# Reviewing an antibody Fv against cytochrome c-550

The site on Paenibacillus cytochrome c-550 posed a mixed chemical problem. A binder had to cover methionines and glycine-rich loops while accommodating nearby acidic and basic side chains, which are costly to bury without a partner.

Target sequence: MKWTKWTAVILIAIAVAGCGSKAEPNGLEASGSTISKEEVAENTIYKSNCLSCHGAQLEGNMGPALSTIGAKKSKDEIVQIIEDGKGRMSGFKNRLKEEEIHSLAEWLADKK

Starting Fv: VH: EVQLVESGGGLVQPGGSLRLSCAASGFTINYYSIHWVRQAPGKGLEWVAAIFANLGQTYYADSVKGRFTISADTSKNTAYLQMNSLRAEDTAVYYCSRFDNKPNGTVWGQGTLVTVSS VL: DIQMTQSPSSLSASVGDRVTITCRASQDDDGNFAWYQQKPGKAPKLLIYSASSLQSGVPSRFSGSRSGTDFTLTISSLQPEDFATYYCQQTNWGSVTFGQGTKVEIK

This is the structural model for those sequences.
Amino acid sequence: MKWTKWTAVILIAIAVAGCGSKAEPNGLEASGSTISKEEVAENTIYKSNCLSCHGAQLEGNMGPALSTIGAKKSKDEIVQIIEDGKGRMSGFKNRLKEEEIHSLAEWLADKK
Amino acid sequence: EVQLVESGGGLVQPGGSLRLSCAASGFTINYYSIHWVRQAPGKGLEWVAAIFANLGQTYYADSVKGRFTISADTSKNTAYLQMNSLRAEDTAVYYCSRFDNKPNGTVWGQGTLVTVSS
Amino acid sequence: DIQMTQSPSSLSASVGDRVTITCRASQDDDGNFAWYQQKPGKAPKLLIYSASSLQSGVPSRFSGSRSGTDFTLTISSLQPEDFATYYCQQTNWGSVTFGQGTKVEIK
């Protein structure tokens, strides 16, 4: 519950005006479709169980991207997928505690 | 700099064995899949095997199942391909690769030649 | 298992020509899709990842697109250094499939 919604702004610093200093101090903010490596690294459940297939920033790799999964699926649907698996993704019901699965699903459901 | 370096290729007789190494630098293999891809002389690319080192999950092409074993030693940041019961059709340059779906996420080694010949 | 059917297997073209290479996946899944260039004696070089994203340092004359299970690599104006063999790739979890390759030759 410490994850309050906040406006994520991903800005590419554009040095159009020739002052030579950073144009916007709020240049890059990882949120929604692009998640910071720091945020992902802090989720040890994701890092240990999901990252190698879904990417260090939820961008997808051998498995699909998860960066907007919360816009496509409810938390309960994500719980079911994690527990039972889907397609070539094996289920985690026997590898993670129910509490861990729900925590992971809640975290993923926030990715919109 | 992110690199993969293969070693262990050479000449071997049919039915023989060979072990390839794929040493990674500039990243840790724990959080990636590591792949072997081979290319027979004058032919296309053929995927051989993959390992997810932190999960211990392995995948093989049908052409090598039961004969090849992919493994990883995370303490040495190295993946291996143990090749047994080698056949002439296994003759190829063997690449190790990382496939990561982002800019500069894909890495290929330079390849190591395996020749299976009497 | 996903099969990748790449076409054509070879083509001849002149500098300045527009070149189009296609791959068709046997089924639509959420796998990742890439295009590679390979020159003799070299490892493959990534051109396009995620079907349409240009790899860093690759010239903008290269582009990729997707329509359903059909994937296309386009070279808008062929240059002398573009004569090579091209491969599509799809990844689906632990398995990887390459197309058969397209050799682009000087006409």

The structures and all effects on binding came from a structure prediction model, and none was measured. HC and LC mark the binder's heavy and light chains, numbered sequentially along each rather than by an antibody scheme. Each mutant was compared with the parent, the best design at that point.

## HC F to Y at position 52 and N to S at position 54

This CDR-H2 mutant underperformed in silico and was dropped. HC F52 had rested against target S52, C53 and M62, while HC N54 grazed target K47, S48 and S52. The mutant could not be placed reliably, leaving the cause unclear.

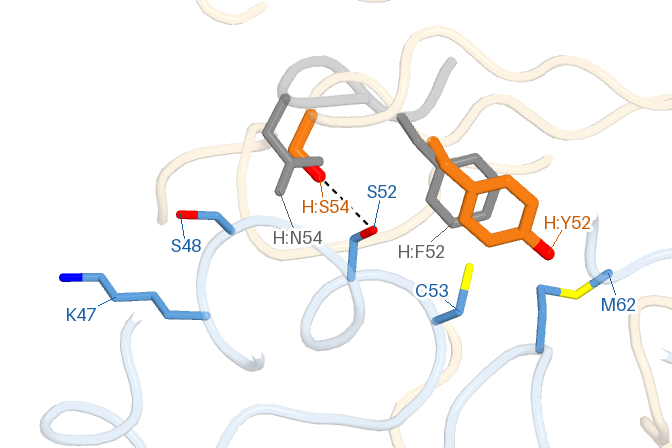
HC F to Y at position 52 and N to S at position 54 near target S52, C53 and M62, with old side chains gray, new ones orange and target residues blue. In every panel, a dashed line is a polar contact in that particular model; the discussion ignores those that don't recur across predictions.

## LC N to D at position 92 and G to F at position 94

These CDR-L3 mutations were expected to enhance affinity and were carried forward. LC D92 turned simple contact with target R88 into a salt bridge, and LC F94 lay against that arginine, whereas the glycine had only brushed target M62. Offering arginine both a charge and a ring plausibly outweighed packing lost elsewhere at target L51, S52 and C53.

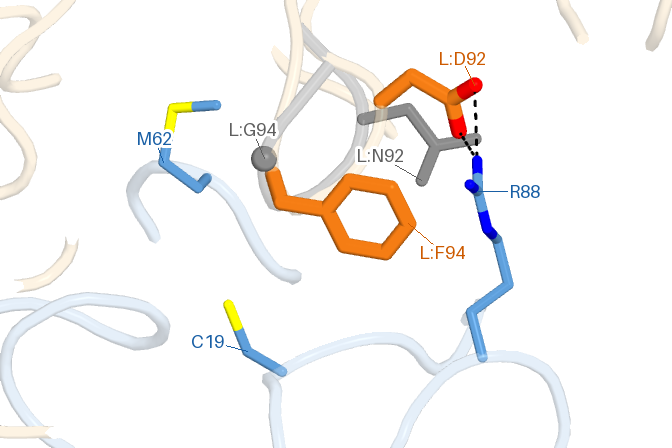
LC N to D at position 92 and G to F at position 94 near target M62 and R88, with the old binder overlaid on the new pose.

## LC N to T at position 32 and D to A at position 92

The mutant was expected to be a weaker binder, so the parent stayed. LC N32 in CDR-L1 had hydrogen-bonded to the target N61 backbone. No dependable pose emerged, but alanine could not have preserved the salt bridge from LC D92 to target R88.

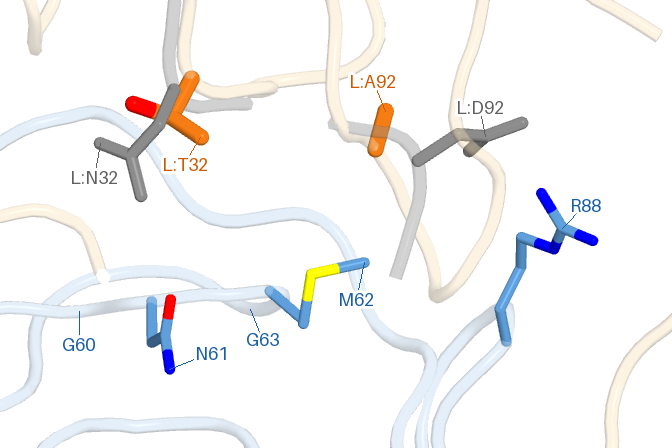
LC N to T at position 32 and D to A at position 92, overlaid on the earlier pose near target N61 and R88.

## HC Y to F at position 31; LC N to K at position 32

This pair was expected to hurt and was discarded. It removed the hydroxyl of HC Y31, which touched target K47, and replaced the amide bonded to target N61 with a long cation. Uncertain placement obscured which change mattered.

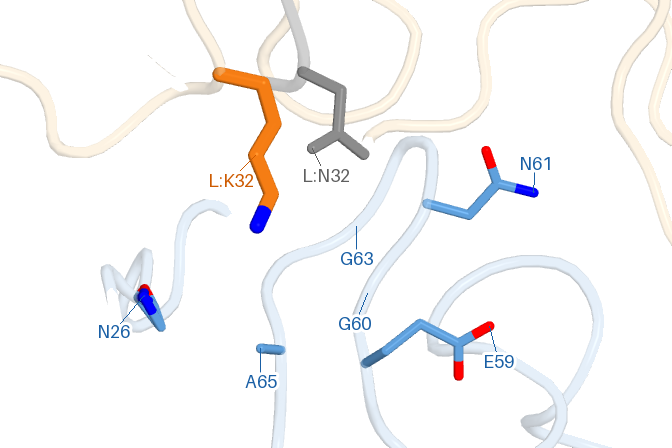
LC N to K at position 32 near target E59, N61 and G63.

## HC N to H at position 54; LC F to P at position 94

In silico, this mutant fell far below the parent. HC N54 had hydrogen-bonded to the target S48 backbone, and LC F94 had covered target R88. Proline removed the aromatic ring and may have distorted the loop, though no reliable pose supported that inference.

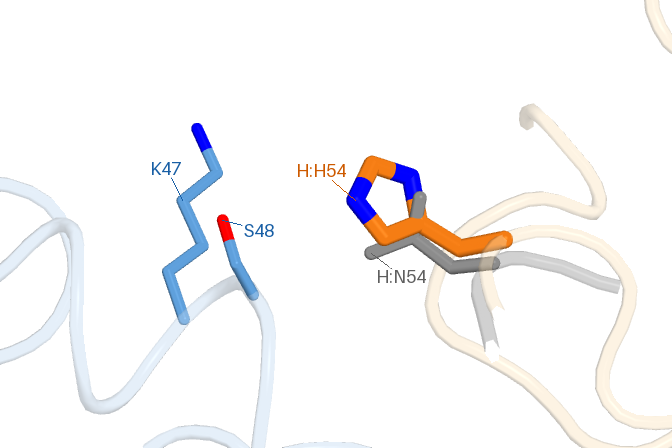
HC N to H at position 54, overlaid on the earlier pose near target K47 and S48.

## HC Y to D at position 31 and D to G at position 100

This mutant outperformed the parent in silico and replaced it. In CDR-H1, HC D31 touched target L51, whereas the tyrosine had touched target K47. In CDR-H3, glycine removed an acid close to target E59 and only skimmed target N61. HC N101 gained a hydrogen bond to the target E59 backbone, and HC K102 settled against that residue, suggesting relief of charge repulsion.

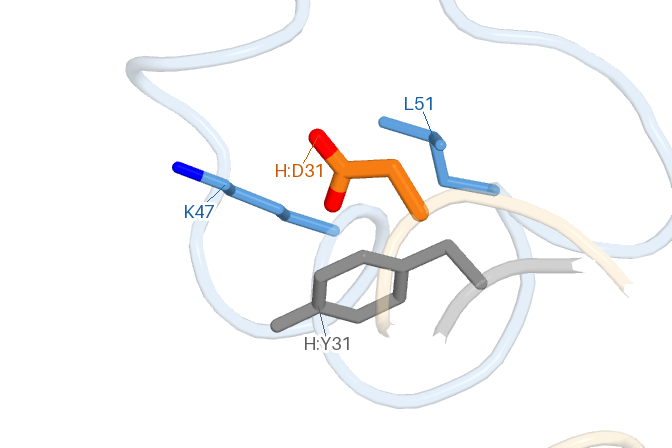
HC Y to D at position 31 near target K47 and L51.

## HC L to F at position 55; LC F to L at position 94

These mutations were expected to reduce affinity sharply and were dropped. HC L55 had contacted target N49, and LC F94 target R88. Crowding at the first site or losing the ring at the second could have been responsible, but the binding geometry was unresolved.

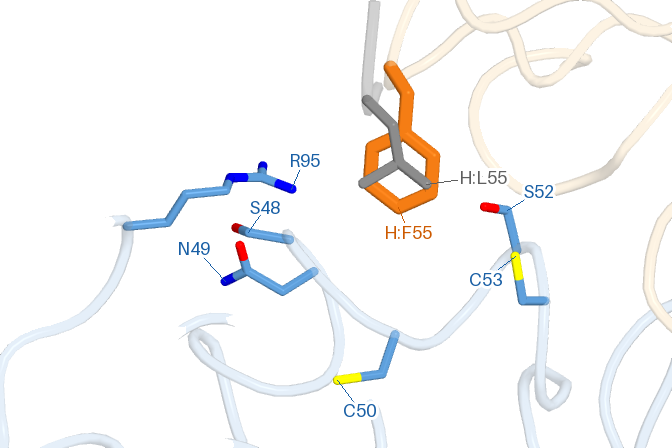
HC L to F at position 55 near target N49, S52 and R95.

## HC F to S at position 52; LC F to Y at position 94

Weaker binding was expected, and the parent was retained. HC S52 traded packing against target C53 and M62 for a hydrogen bond to target S52. The pose shifted, and LC Y94 left target R88 for the vacated patch. LC D1 replaced LC D92 as the arginine's salt-bridge partner, apparently without making up the loss.

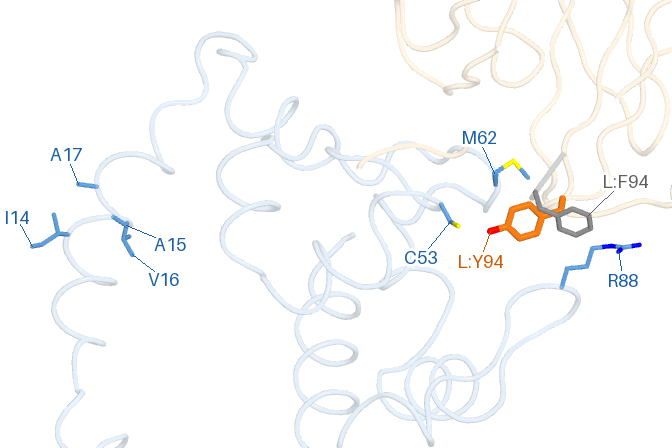
LC F to Y at position 94 near target C53, M62 and R88.

## HC N to D at position 104; LC F to L at position 33

The pair was expected to help and entered the parent. Neither position contacted the target consistently before or after, although HC F99 gained packing against target M62. The contacts offered no direct explanation, and altered loop support was only a possibility.

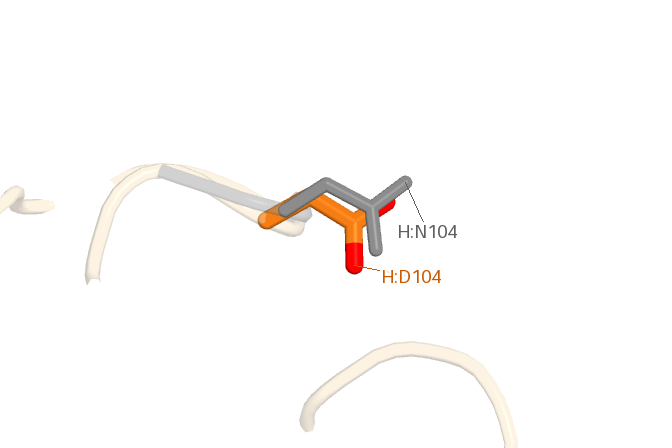
HC N to D at position 104, with no target residue close enough to draw.

## HC N to T at position 30 and K to H at position 102

This mutant underperformed badly in silico and was set aside. HC T30 made a new, glancing contact with target S52. HC H102 still touched target E59 but lacked the lysine's salt bridge, and the HC F99 backbone lost its hydrogen bond to target N61. Those losses probably outweighed removing a positive charge near target K37.

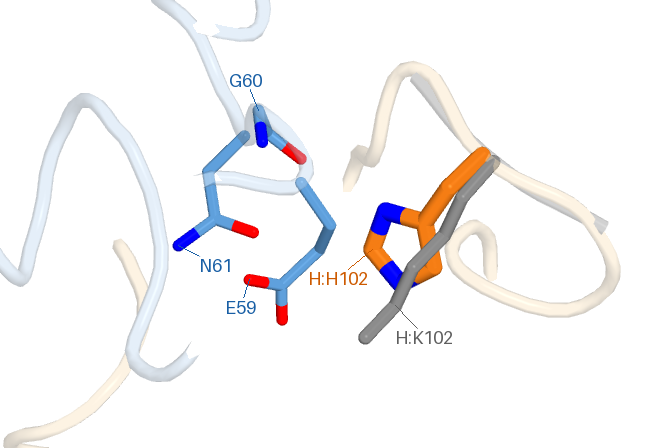
HC K to H at position 102 near target E59 and N61, with the old binder overlaid on the new pose.

## HC P to E at position 103; LC N to Q at position 32 and S to E at position 95

Expected to be a stronger binder, this mutant became the parent. LC E95 turned a faint contact with target R88 into a salt bridge. Unlike the proline, HC E103 reached target K37 and hydrogen-bonded through its backbone to target Q57, despite lying near the acidic target E38. LC Q32 exchanged the bond to target N61 for packing against target G63. Better charge matching may have helped, but no mutation was isolated.

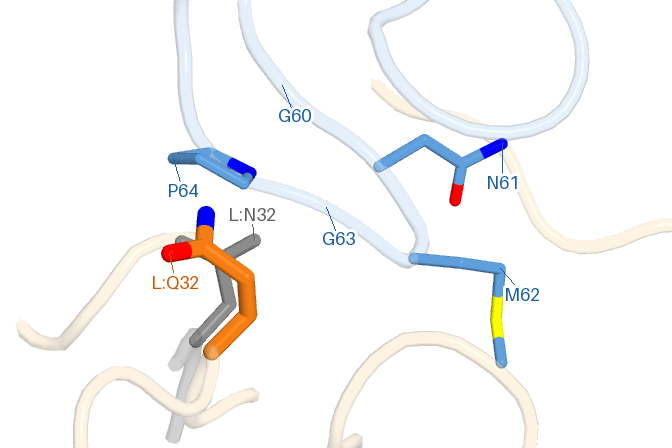
LC N to Q at position 32 near target N61 and G63.

## HC D to R at position 31 and F to Y at position 99

A large loss of affinity was expected, and neither mutation was kept. HC D31 had by then formed a salt bridge with target K47, while the HC F99 backbone bonded to target N61. Arginine may have repelled the lysine, though the model settled on no clear pose.

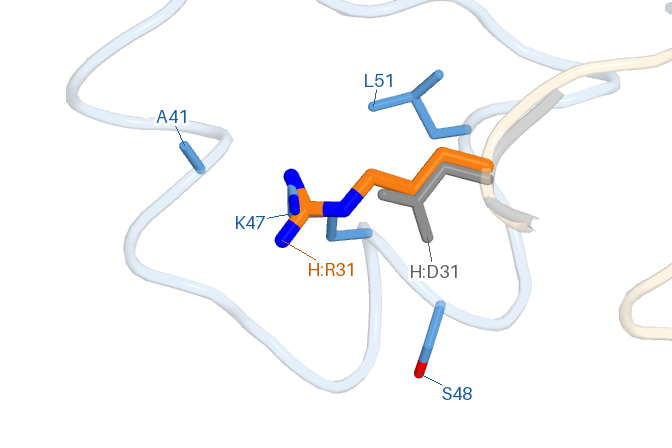
HC D to R at position 31, overlaid on the earlier pose near target K47 and L51.

## HC D to E at position 31 and D to N at position 104; LC Q to Y at position 32

Together these were expected to hurt greatly, leaving the parent unchanged. HC D31 and D104 had paired with target K47 and K37, respectively, and LC Q32 had touched target G63. Without a trustworthy pose, the effects of added length, lost charge and extra bulk remained unclear.

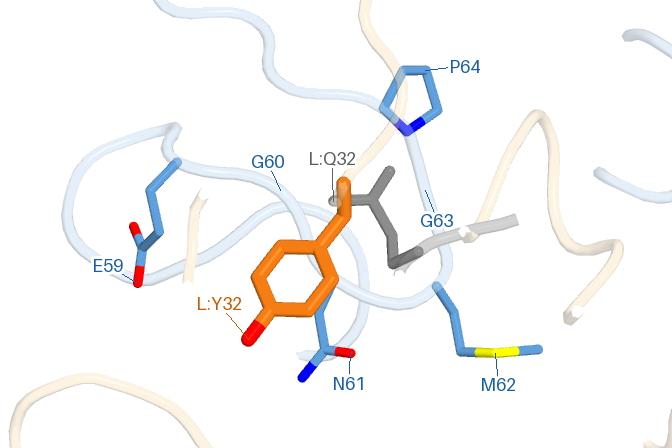
LC Q to Y at position 32 near target N61, G63 and P64.

## HC D to N at position 104; LC F to W at position 94

The parent outperformed this mutant in silico. LC W94 preserved packing against target R88, while HC N104 replaced the salt bridge to target K37 with hydrogen bonds to target K37, Q57 and E59. Neutral bonds may have been a poor substitute, although CDR-H1 contacts also rearranged.

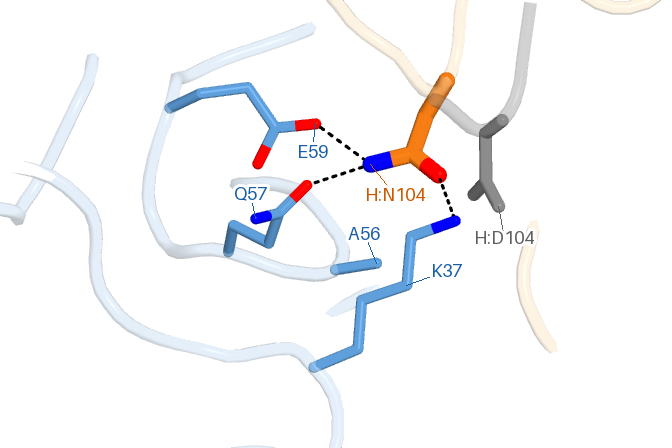
HC D to N at position 104 near target K37, Q57 and E59.

## HC D to E at position 31; LC D to I at position 92

This mutant was expected to be a much weaker binder and was discarded. HC E31 kept the salt bridge to target K47 but lost a backbone hydrogen bond to target S52. LC I92 gave up both a salt bridge and a backbone hydrogen bond to target R88, plausibly the larger cost.

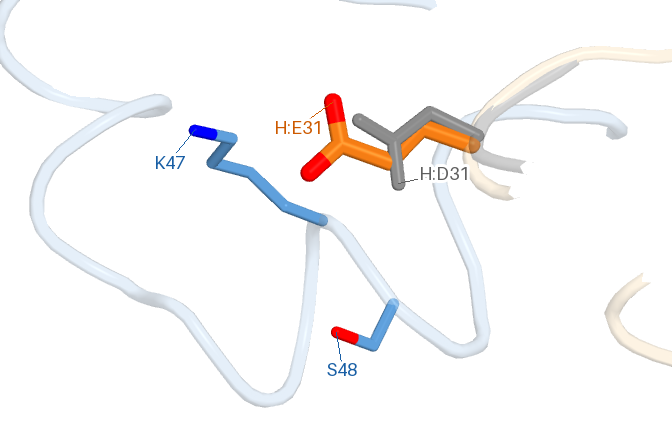
HC D to E at position 31 near target K47 and S48.

## HC K to G at position 102 and D to N at position 104

These CDR-H3 mutations were expected to reduce affinity substantially and were not adopted. Glycine lost the lysine's contacts with target Q57 and E59, and HC N104 again made hydrogen bonds in place of a salt bridge. Both changes may have loosened the loop's hold.

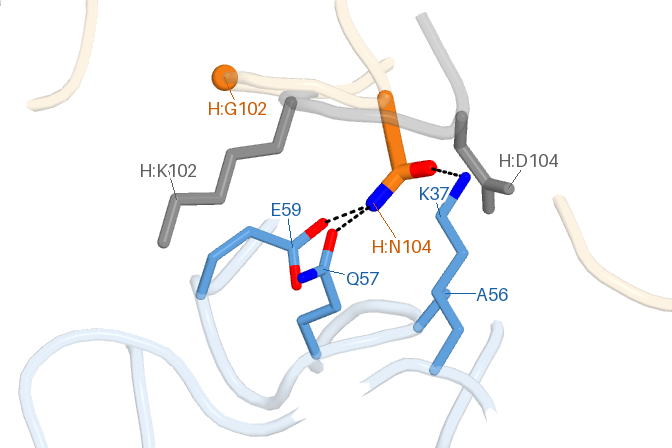
HC K to G at position 102 and D to N at position 104 near target K37, Q57 and E59.

## The final design and what the predictions favored

The best design combined HC D31, G100, E103 and D104 with LC Q32, L33, D92, F94 and E95. It far outperformed the starting Fv in silico, and its interface was predicted with confidence.

Final Fv: VH: EVQLVESGGGLVQPGGSLRLSCAASGFTINDYSIHWVRQAPGKGLEWVAAIFANLGQTYYADSVKGRFTISADTSKNTAYLQMNSLRAEDTAVYYCSRFGNKEDGTVWGQGTLVTVSS VL: DIQMTQSPSSLSASVGDRVTITCRASQDDDGQLAWYQQKPGKAPKLLIYSASSLQSGVPSRFSGSRSGTDFTLTISSLQPEDFATYYCQQTDWFEVTFGQGTKVEIK

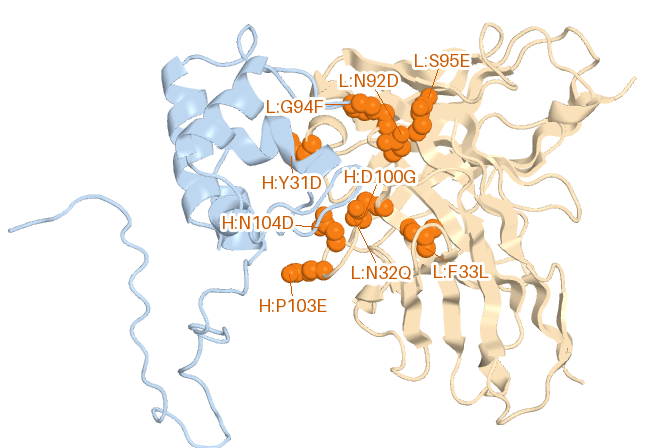
The final complex, with the target pale blue, the binder pale orange and side chains that differ from the start as orange spheres.

The predictions favored a packed center bordered by matched charges. HC H35 and F52 and LC T91 and V96 surrounded target M62. LC W93, never mutated, bonded to that methionine's backbone and spanned target C53, H54, G63, P64, R88 and M89.

Around that center, they favored acids at LC 92 and 95 and phenylalanine at LC 94 for target R88, and aspartates at HC 31 and 104 for target K47 and K37. Near target E59, they favored lysine at HC 102 and glycine over an acid at HC 100.

Because mutations always came in groups, these preferences remained inferences. The predictions argued against neutralizing or reversing those paired charges, lengthening HC D31, or replacing HC F52 or LC F94, even with another aromatic residue.